# Designing an antibody Fv against an AlpA family regulator

Our target is an AlpA family transcriptional regulator from Acinetobacter.

Target sequence: MNLPKYIQEKVITSAPASPEKIHICKTGKSAGQIRKFKAKPVRRGLLPITSKTLRLWVKQNKFPQPFSLNGLTVWESQTVLDWIEAHKHKASKNAK

Starting Fv, numbered sequentially along each chain: VH: EVQLVESGGGVVQPGGSLRLSCAASGFTLSDYRMHWVRQAPGKGLEWVSVIRPIGGLTYYADSVKGRFSISRDDSKNSLYLQMNSLRTEDTALYYCAKMVIIETPIPGRYSHALDVWGQGTTVTVSS VL: QSVLTQPPSASGTPGQRVTISCSGSSSNIGSNYVNWYQQLPGTAPKLLIYSNNKRPSGVPDRFSGSKSGTSASLAISGLQSEDEADYYCAALESSVRWVFGGGTKLTVL

This is the structural model for those sequences.
């Protein structure tokens, strides 16, 4: 499967599964009403990190900088793949 | 001691098929981007194909797309190029080459190089 | 047909300095680093210069590279007879495909 040339944060990051949640409103005009929050499956991006961690790495200049494309914040996919490959090699060298 | 050795070249008729092999020693082939580059007799270098370590993503020159398929076998530490529907203009010496990623002073920006090449294997497509 | 433009030939006498030019575009040389490969007669290409101006181990310091805008240059000082070879500039496009110059045949007179 080929990656698009430009990818958004959700392609890079991962999210754990979350269960369905049910909230019963206790006060106000909505009292007694039920709100359901859908269960979400696990999402596995290119890296096992959260959006919070990715944003921190970008702020700390430890990860490639995104740019704006038609109002969307994106990365060039090949740049992200290069970063992953480069860090794989660094980890190999340090373990030796 | 890092080495790449190509094989599988030969003489075929147009429309024929060949499978090239590239055996790597001295490094783990699946850790690096690997390329095929060809050189027609008396001509310059022409990039053919690449395979990335991550996801096995493959890319091809427009001149070979749909006809050639790059692959690797990690257990044999080997790279392959399946060439189908061969044409006379595919006649060339075919090299495999190892690519390295080089850090630059700019975080997240990389330089690249083909640091090790094999000796090549000759493909002749002729009636 | 090469994407990068090089003169088809160059020549010099032993001890002199020769330069080989390479012209590209914003999508290759203008956006990325330039490599140079040396191909001695009957042999595979060998990495000579990477990252515009850096030499791998074993490459003599009489080989040097530079880049300006969409152009690059290889200089060989103290020219020697063993420098007689084909020289190729190269750059990566779109992070996945290599584009090469047409090659320059260097003759040492």
């Amino acid at each position: 499967m080929n990656l698009p040339k430009y990818i958004q944060e959700k392609v890079i990051t991962s999210a754990p599964a979350s269960p369905e949640k049910i909230h019963i409103c206790k006060t106000g005009k909505s009292a007694g009403q039920i709100r359901k929050f859908k269960a979400k499956p696990v999402r596995r991006g290119l890296l096992p990190i959260t959006s919070k961690t990715l944003r921190l790495w970008v702020k700390q200049n430890k990860f490639p900088q995104p740019f704006s494309l038609n109002g969307l914040t994106v990365w060039e996919s090949q740049t992200v793949l290069d970063w992953i490959e480069a860090h794989k090699h660094k980890a190999s060298k340090n373990a030796k | 001691e890092v080495q790449l050795v190509e094989s599988g070249g030969g003489v075929v008729q147009p429309g024929g098929s060949l499978r090239l092999s590239c055996a790597a020693s001295g490094f783990t082939l699946s850790d690096y981007r690997m390329h095929w580059v060809r050189q027609a007799p008396g001509k310059g270098l022409e990039w053919v194909s690449v395979i990335r370590p991550i996801g096995g993503l493959t890319y091809y020159a427009d001149s070979v797309k749909g006809r050639f398929s790059i692959s690797r076998d990690d257990s044999k530490n080997s790279l392959y190029l399946q060439m189908n529907s061969l044409r006379t203009e595919d006649t060339a010496l075919y090299y495999c080459a190892k690519m390295v990623i080089i850090e630059t002073p700019i975080p997240g920006r990389y330089s690249h190089a083909l640091d090790v090449w094999g000796q090549g294997t000759t493909v002749t497509v002729s009636s | 047909q090469s994407v990068l433009t090089q003169p088809p030939s160059a020549s010099g006498t032993p001890g002199q300095r020769v330069t080989i030019s390479c012209s590209g575009s914003s999508s290759n040389i203008g956006s990325n680093y330039v490599n140079w490969y040396q191909q001695l007669p009957g042999t595979a290409p060998k990495l000579l210069i990477y990252s515009n101006n850096k030499r791998p181990s074993g490459v003599p310091d009489r080989f040097s590279g530079s880049k300006s805008g969409t152009s690059a240059s290889l200089a060989i000082s103290g020219l020697q007879s063993e420098d007689e070879a084909d020289y190729y500039c190269a750059a990566l496009e779109s992070s996945v495909r290599w584009v090469f110059g047409g090659g320059t045949k260097l003759t040492v007179l």

All structures and binding effects here are model predictions, and experiments might show something different.

## Around the target helix

We begin with VH R33K, and the binder bearing it is predicted to stick to the target better than the starting design. Position 33 lies in CDR-H1, where arginine forms salt bridges with D82 and E85 on a target helix. Lysine makes the same bridges. Nearby, VH R52 moves its backbone hydrogen bond from target Q78 to L81. Perhaps the smaller charged group fits more easily beside that arginine, though the contacts hardly explain the gain. We keep the mutation, and this candidate becomes the reference, our name for the best design so far.

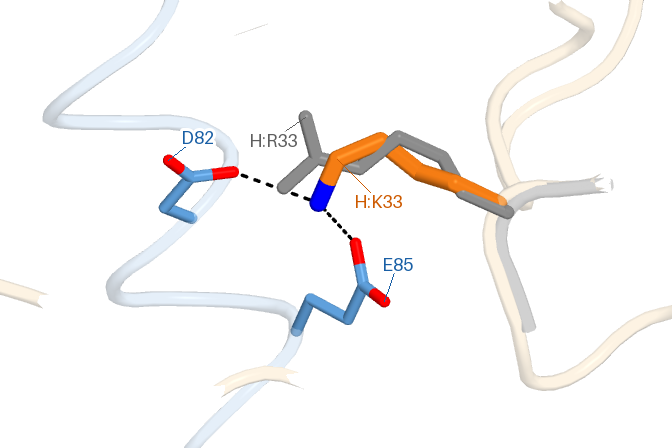
VH R33K beside target D82 and E85, with the old side chain in gray, the new one in orange and target residues in blue. In every panel, a dashed line is a polar contact in that particular model; a bond that most other predictions lack is treated as absent in the text.

Introduced into the reference, VH G55F produces a predicted gain in binding. The glycine, in CDR-H2, only grazes target M1. Phenylalanine lies against M1 and L46, both in loops, and L81 on the helix. VH L57 now reaches L81 too, and the backbone hydrogen bond from VH R52 returns to Q78. The likely explanation is that the ring covers a hydrophobic patch that glycine leaves exposed. We carry VH F55 forward.

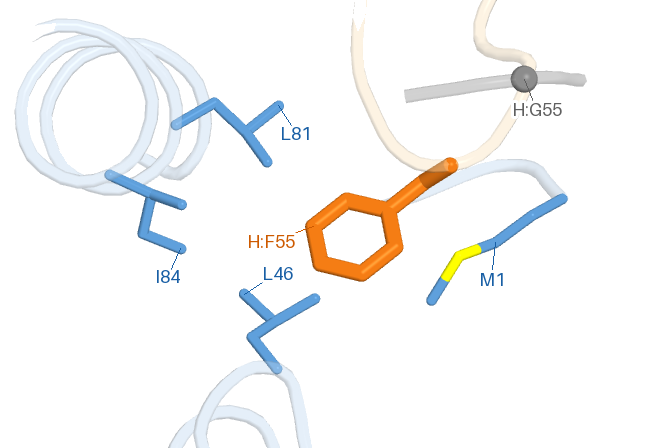
VH G55F with target M1, L46, L81 and I84, the old binder laid onto the new pose.

Under VL S94A, the computed affinity essentially does not move. This CDR-L3 serine only brushes target Q78, and alanine does the same. The hydroxyl seems to contribute little at this edge of the interface, and the reference stays as it is.

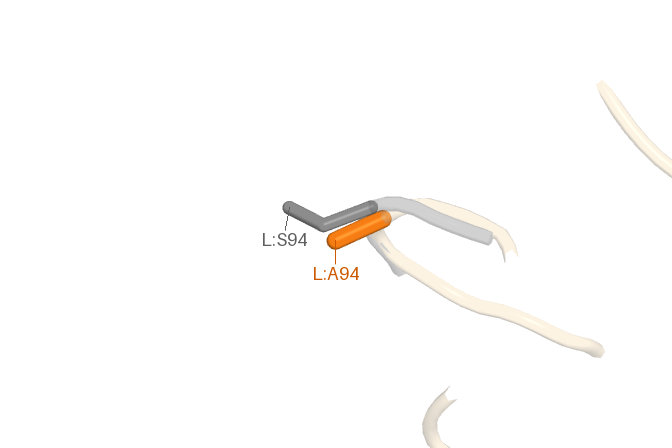
VL S94A, with no target residue close enough to be drawn.

Now the mutant VH K33Y, for which predicted binding is greatly diminished. Lysine pairs with target D82 and E85, whereas with tyrosine the model cannot settle on a reliable pose, so we have no new contacts to interpret. Both arginine and lysine form salt bridges here, which suggests that a bulky, neutral ring is a poor partner for these carboxylates. We stay with lysine.

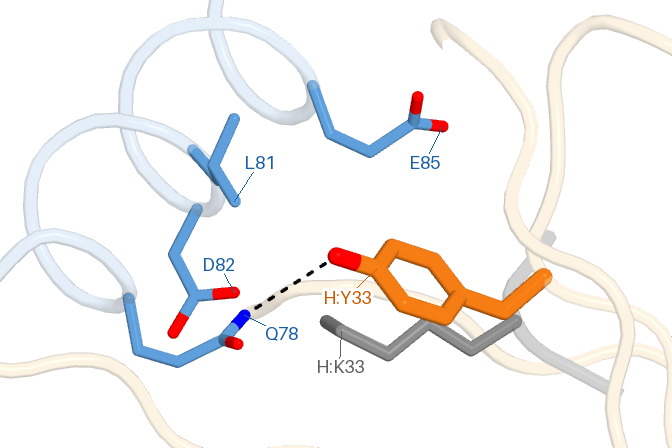
VH K33Y with target Q78, L81, D82 and E85.

The binder bearing VH I54Q is expected to engage the target about as tightly as the reference does. In CDR-H2, isoleucine rests on target L81, I84 and E85. Glutamine keeps only the L81 contact, but adds a hydrogen bond to that residue's backbone. VH R52 again switches its backbone bond from Q78 to L81, and VH L57 loses touch with L81. The new polar contact may roughly offset the lost packing. With no clear gain, isoleucine stays.

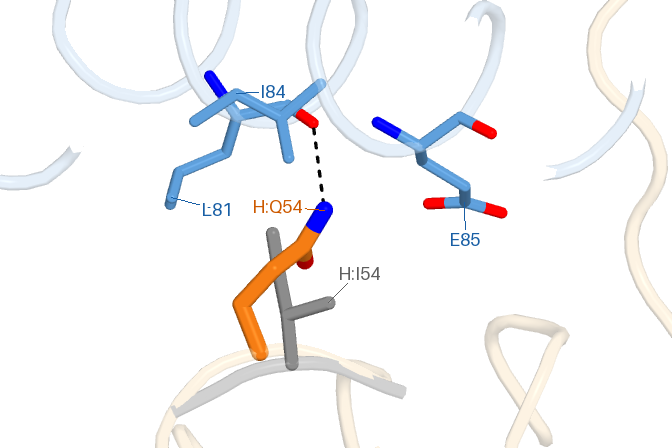
VH I54Q with target L81, I84 and E85.

## CDR-H3, the target loop and the helix

Think of VH I101S+P107T+Y110F as a predicted upgrade to binding. All these positions are in CDR-H3. At 101, isoleucine leans on target D82 and E85, while serine makes no lasting contact. At 107, proline barely reaches target N61, while threonine hydrogen-bonds to the N61 backbone and settles against K62, F63 and P64 in the same loop. At 110, phenylalanine covers target D82, W83 and A86, just as tyrosine does.

There are losses too: VH Y32 leaves target H89, VH E103 gives up its salt bridge with K90, and VH R52 drops its bond to the Q78 backbone. The new hold on the loop is a tempting explanation, but the mutations arrive together, so we cannot credit any one of them. The whole set goes into the reference.

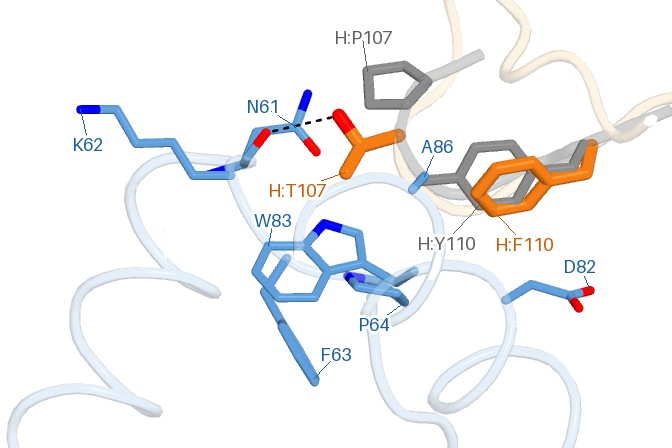
VH Y110F and P107T with target N61, K62, F63, P64, D82, W83 and A86.

The binder bearing VH K33R+T107Y+F110L is predicted to stick far worse than the reference. Arginine at 33 retains the salt bridges to target D82 and E85, and also presses against E85. Tyrosine at 107 loses the backbone hydrogen bond and only skims N61, K62 and F63. Leucine at 110 loses W83 and hardly meets D82 and A86. Elsewhere, VH Y32, R52 and F55 gain packing on target H89, E85 and I84, respectively.

The looser CDR-H3 plausibly outweighs those additions, although this candidate also undoes our earlier favorable change at 33. We cannot divide the blame, and we keep none of it.

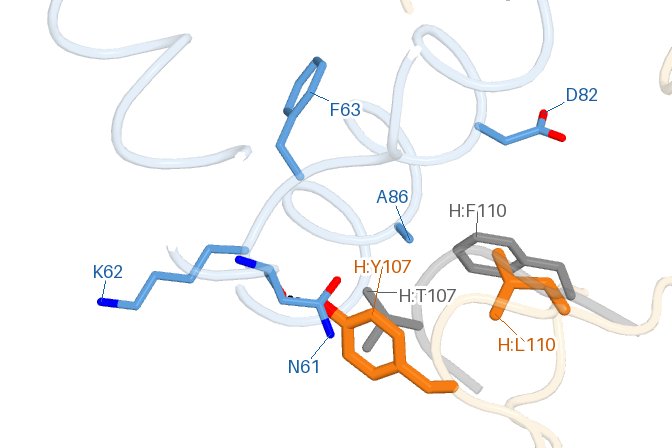
VH T107Y and F110L with target N61, K62, F63, D82 and A86, the old binder laid onto the new pose.

Put into the reference, VH H112Y produces a loss in modelled binding. This CDR-H3 histidine hydrogen-bonds to target D82. Tyrosine does so as well, and even adds packing against it, so the contacts do not account for the result. Possibly the longer side chain fits less comfortably near an aspartate that already has several partners. Histidine remains.

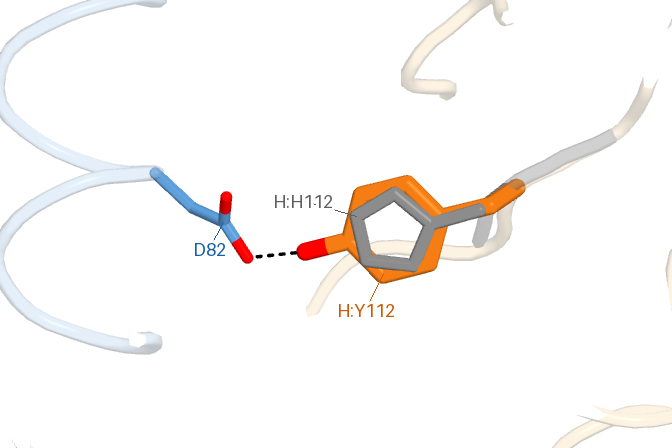
VH H112Y beside target D82.

## Across the helix face and the adjoining loops

Under VH R52L, the predicted affinity moves sharply downward. Look at how much this CDR-H2 arginine does: it hydrogen-bonds to target Q78, lies along L81, and forms salt bridges with D82 and E85. Leucine manages only glancing contact with Q78 and L81. The effects spread, as VH F55 loses target M1, VH Y59 loses its hydrogen bond to Q78, and VH T107 loses K62. We can infer that the arginine's reach and charge help seat the whole binder, and we leave it in place.

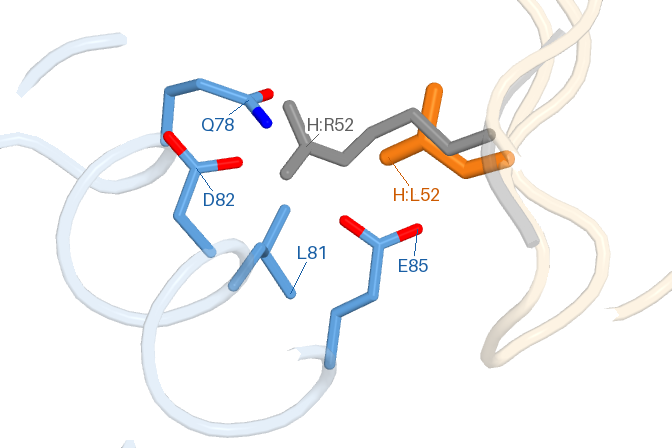
VH R52L with target Q78, L81, D82 and E85.

Next is the mutant VH T107Q, and its computed binding is diminished. Glutamine still touches target N61, K62 and F63, but it loses P64, and the backbone hydrogen bond goes to K62 instead of N61. So making a hydrogen bond to this loop is apparently not enough. The short, branched threonine may simply match its shape better, and the reference is unchanged.

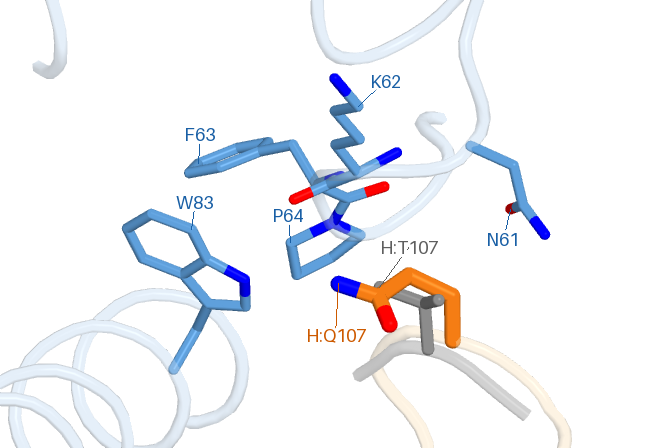
VH T107Q with target N61, K62, F63, P64 and W83.

With VH F55S+L57Y+F110Y, the binder is predicted to engage the target far less tightly than the reference does. Serine at 55 gives up the packing on target M1, L46 and L81. Tyrosine at 57 keeps the leucine's contacts with M1 and L81 and extends to N2 and L3. Tyrosine at 110 holds D82 and A86 but loses W83. The pose shifts, with VH I54 coming off target L81 and I84, and VH T107 off K62.

Uncovering the hydrophobic patch would fit what we saw with glycine at 55, but that mutation is not isolated here. And remember that tyrosine at 110 does reach W83 in the starting design, so that loss may reflect the changed surroundings. We set this candidate aside.

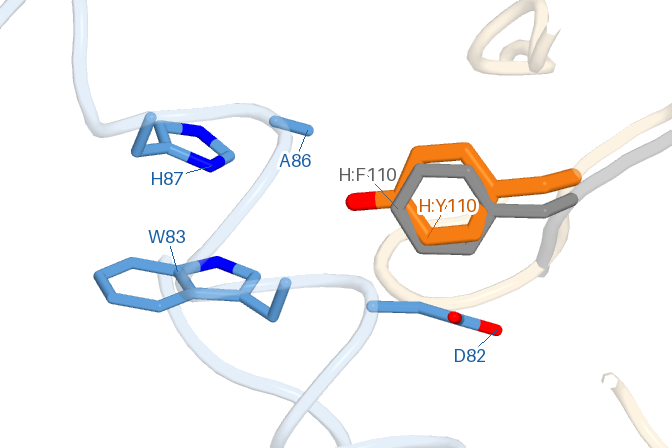
VH F110Y with target D82, W83, A86 and H87.

Consider VH T107F a large downgrade to predicted binding. Phenylalanine touches the same target stretch as threonine, N61 through P64, but the hydrogen bond to the N61 backbone is gone. Together with the glutamine result, and consistent with the candidate carrying tyrosine here, this suggests that the loop prefers a compact side chain with a well-placed hydrogen-bonding group. Threonine stays.

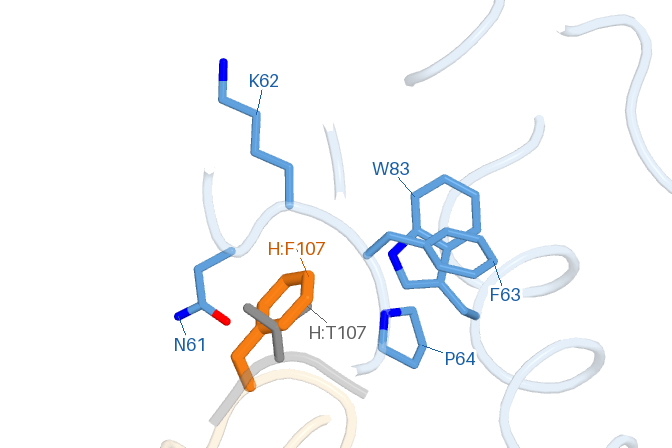
VH T107F with target N61, K62, F63, P64 and W83.

## The helix and the edges of the interface

The binder bearing VH D31N+R52K+G108N is expected to stick far worse than the reference. Beforehand, VH D31 in CDR-H1 just brushes target K88, VH G108 in CDR-H3 grazes P64 and T79, and VH R52 makes its network with Q78, L81, D82 and E85. Afterwards, no dependable pose emerges. Given the leucine result, losing the arginine is a reasonable suspect, since lysine keeps the charge but lacks the broad guanidinium group. Yet replacing a glycine can also distort a loop, so the cause remains open. Nothing is carried forward.

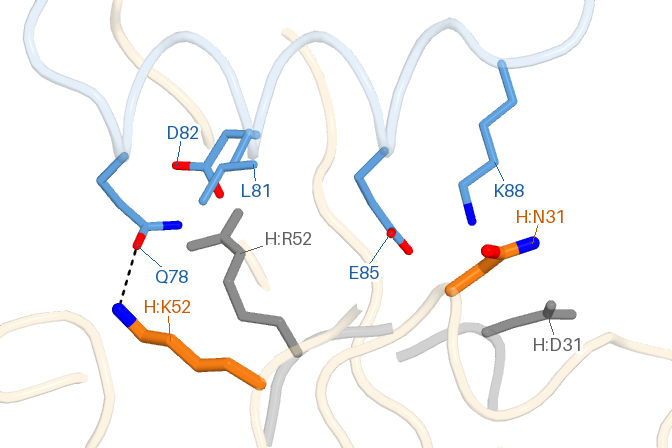
VH R52K and D31N with target Q78, L81, D82, E85 and K88.

Introduced into the reference, VH D31E+I54Y+E103T produces a large predicted loss in binding. At 31, glutamate replaces a faint contact with target K88 with a hydrogen bond to S92. At 54, tyrosine keeps I84 and picks up K88, but leaves L81 and E85. At 103, in CDR-H3, threonine trades light contact with W83 and H87 for equally light contact with A86.

Notice also what happens at an unmutated position: VH T107 loses its hydrogen bond to target N61 and its packing on K62 and F63. That weaker hold on the loop may explain the decline, though we cannot say which mutation causes it. The reference stands.

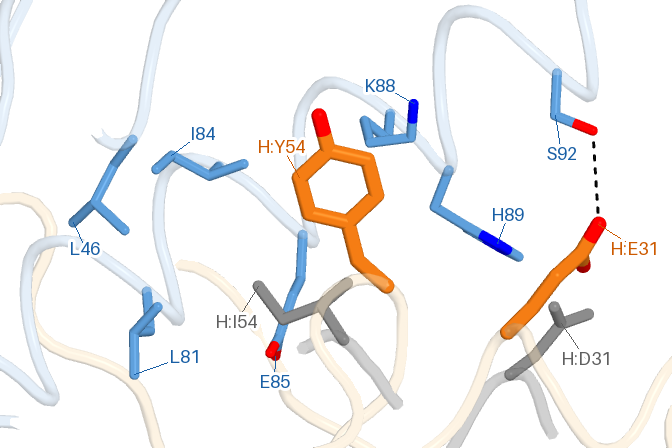
VH I54Y and D31E with target L46, L81, I84, E85, K88, H89 and S92.

Under VL S94H, the modelled affinity stays about where it is. Serine lightly touches target Q78, and histidine lightly touches both Q78 and K5. As with alanine, no firm interaction forms, which suggests a tolerant, peripheral position. We retain serine.

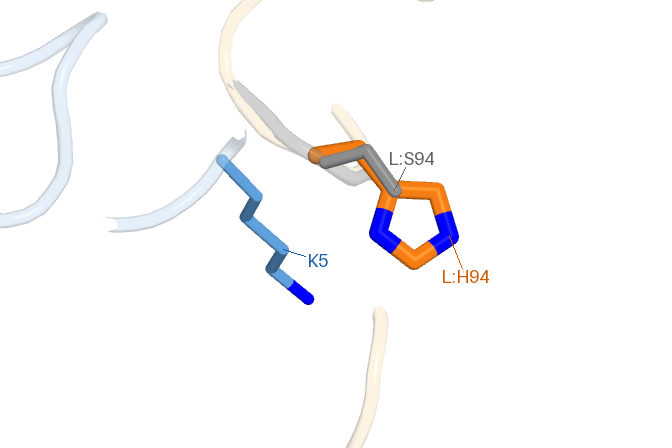
VL S94H with target K5.

## The whole interface

Our best design overall carries VH R33K+G55F+I101S+P107T+Y110F, with VL unchanged. It is predicted to bind far better than the starting design, and its modelled interface is a confident one.

Final sequence: VH: EVQLVESGGGVVQPGGSLRLSCAASGFTLSDYKMHWVRQAPGKGLEWVSVIRPIFGLTYYADSVKGRFSISRDDSKNSLYLQMNSLRTEDTALYYCAKMVSIETPITGRFSHALDVWGQGTTVTVSS VL: QSVLTQPPSASGTPGQRVTISCSGSSSNIGSNYVNWYQQLPGTAPKLLIYSNNKRPSGVPDRFSGSKSGTSASLAISGLQSEDEADYYCAALESSVRWVFGGGTKLTVL

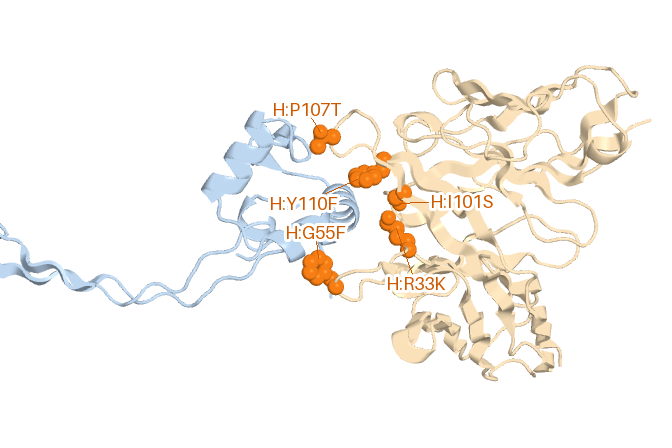
The whole final complex, with the target in pale blue, the binder in pale orange and side chains that differ from the start as orange spheres.

So what does this target want? At the acidic pair D82 and E85, the predictions favor positive charge, with lysine at VH 33 and arginine at VH 52. They also prefer histidine to tyrosine at VH 112, beside D82. Over the target's hydrophobic patch of M1, L46 and L81, they favor phenylalanine at VH 55, flanked by VH L57 and I54, although glutamine does about as well at 54.

Against the target loop from N61 to P64, they favor a compact threonine at VH 107 that bonds to the backbone. An aromatic ring at VH 110 covers target W83 and A86, though its contribution is never tested alone. Target Q78 is held by VH R52 and Y59 together with VL S95 and V96, while neighboring VL 94 makes little predicted difference.

The predictions argue against uncharged replacements at VH 33 or 52, against larger side chains at VH 107, and against combinations that gain contacts at the edges while loosening the hold on the hydrophobic patch or the loop.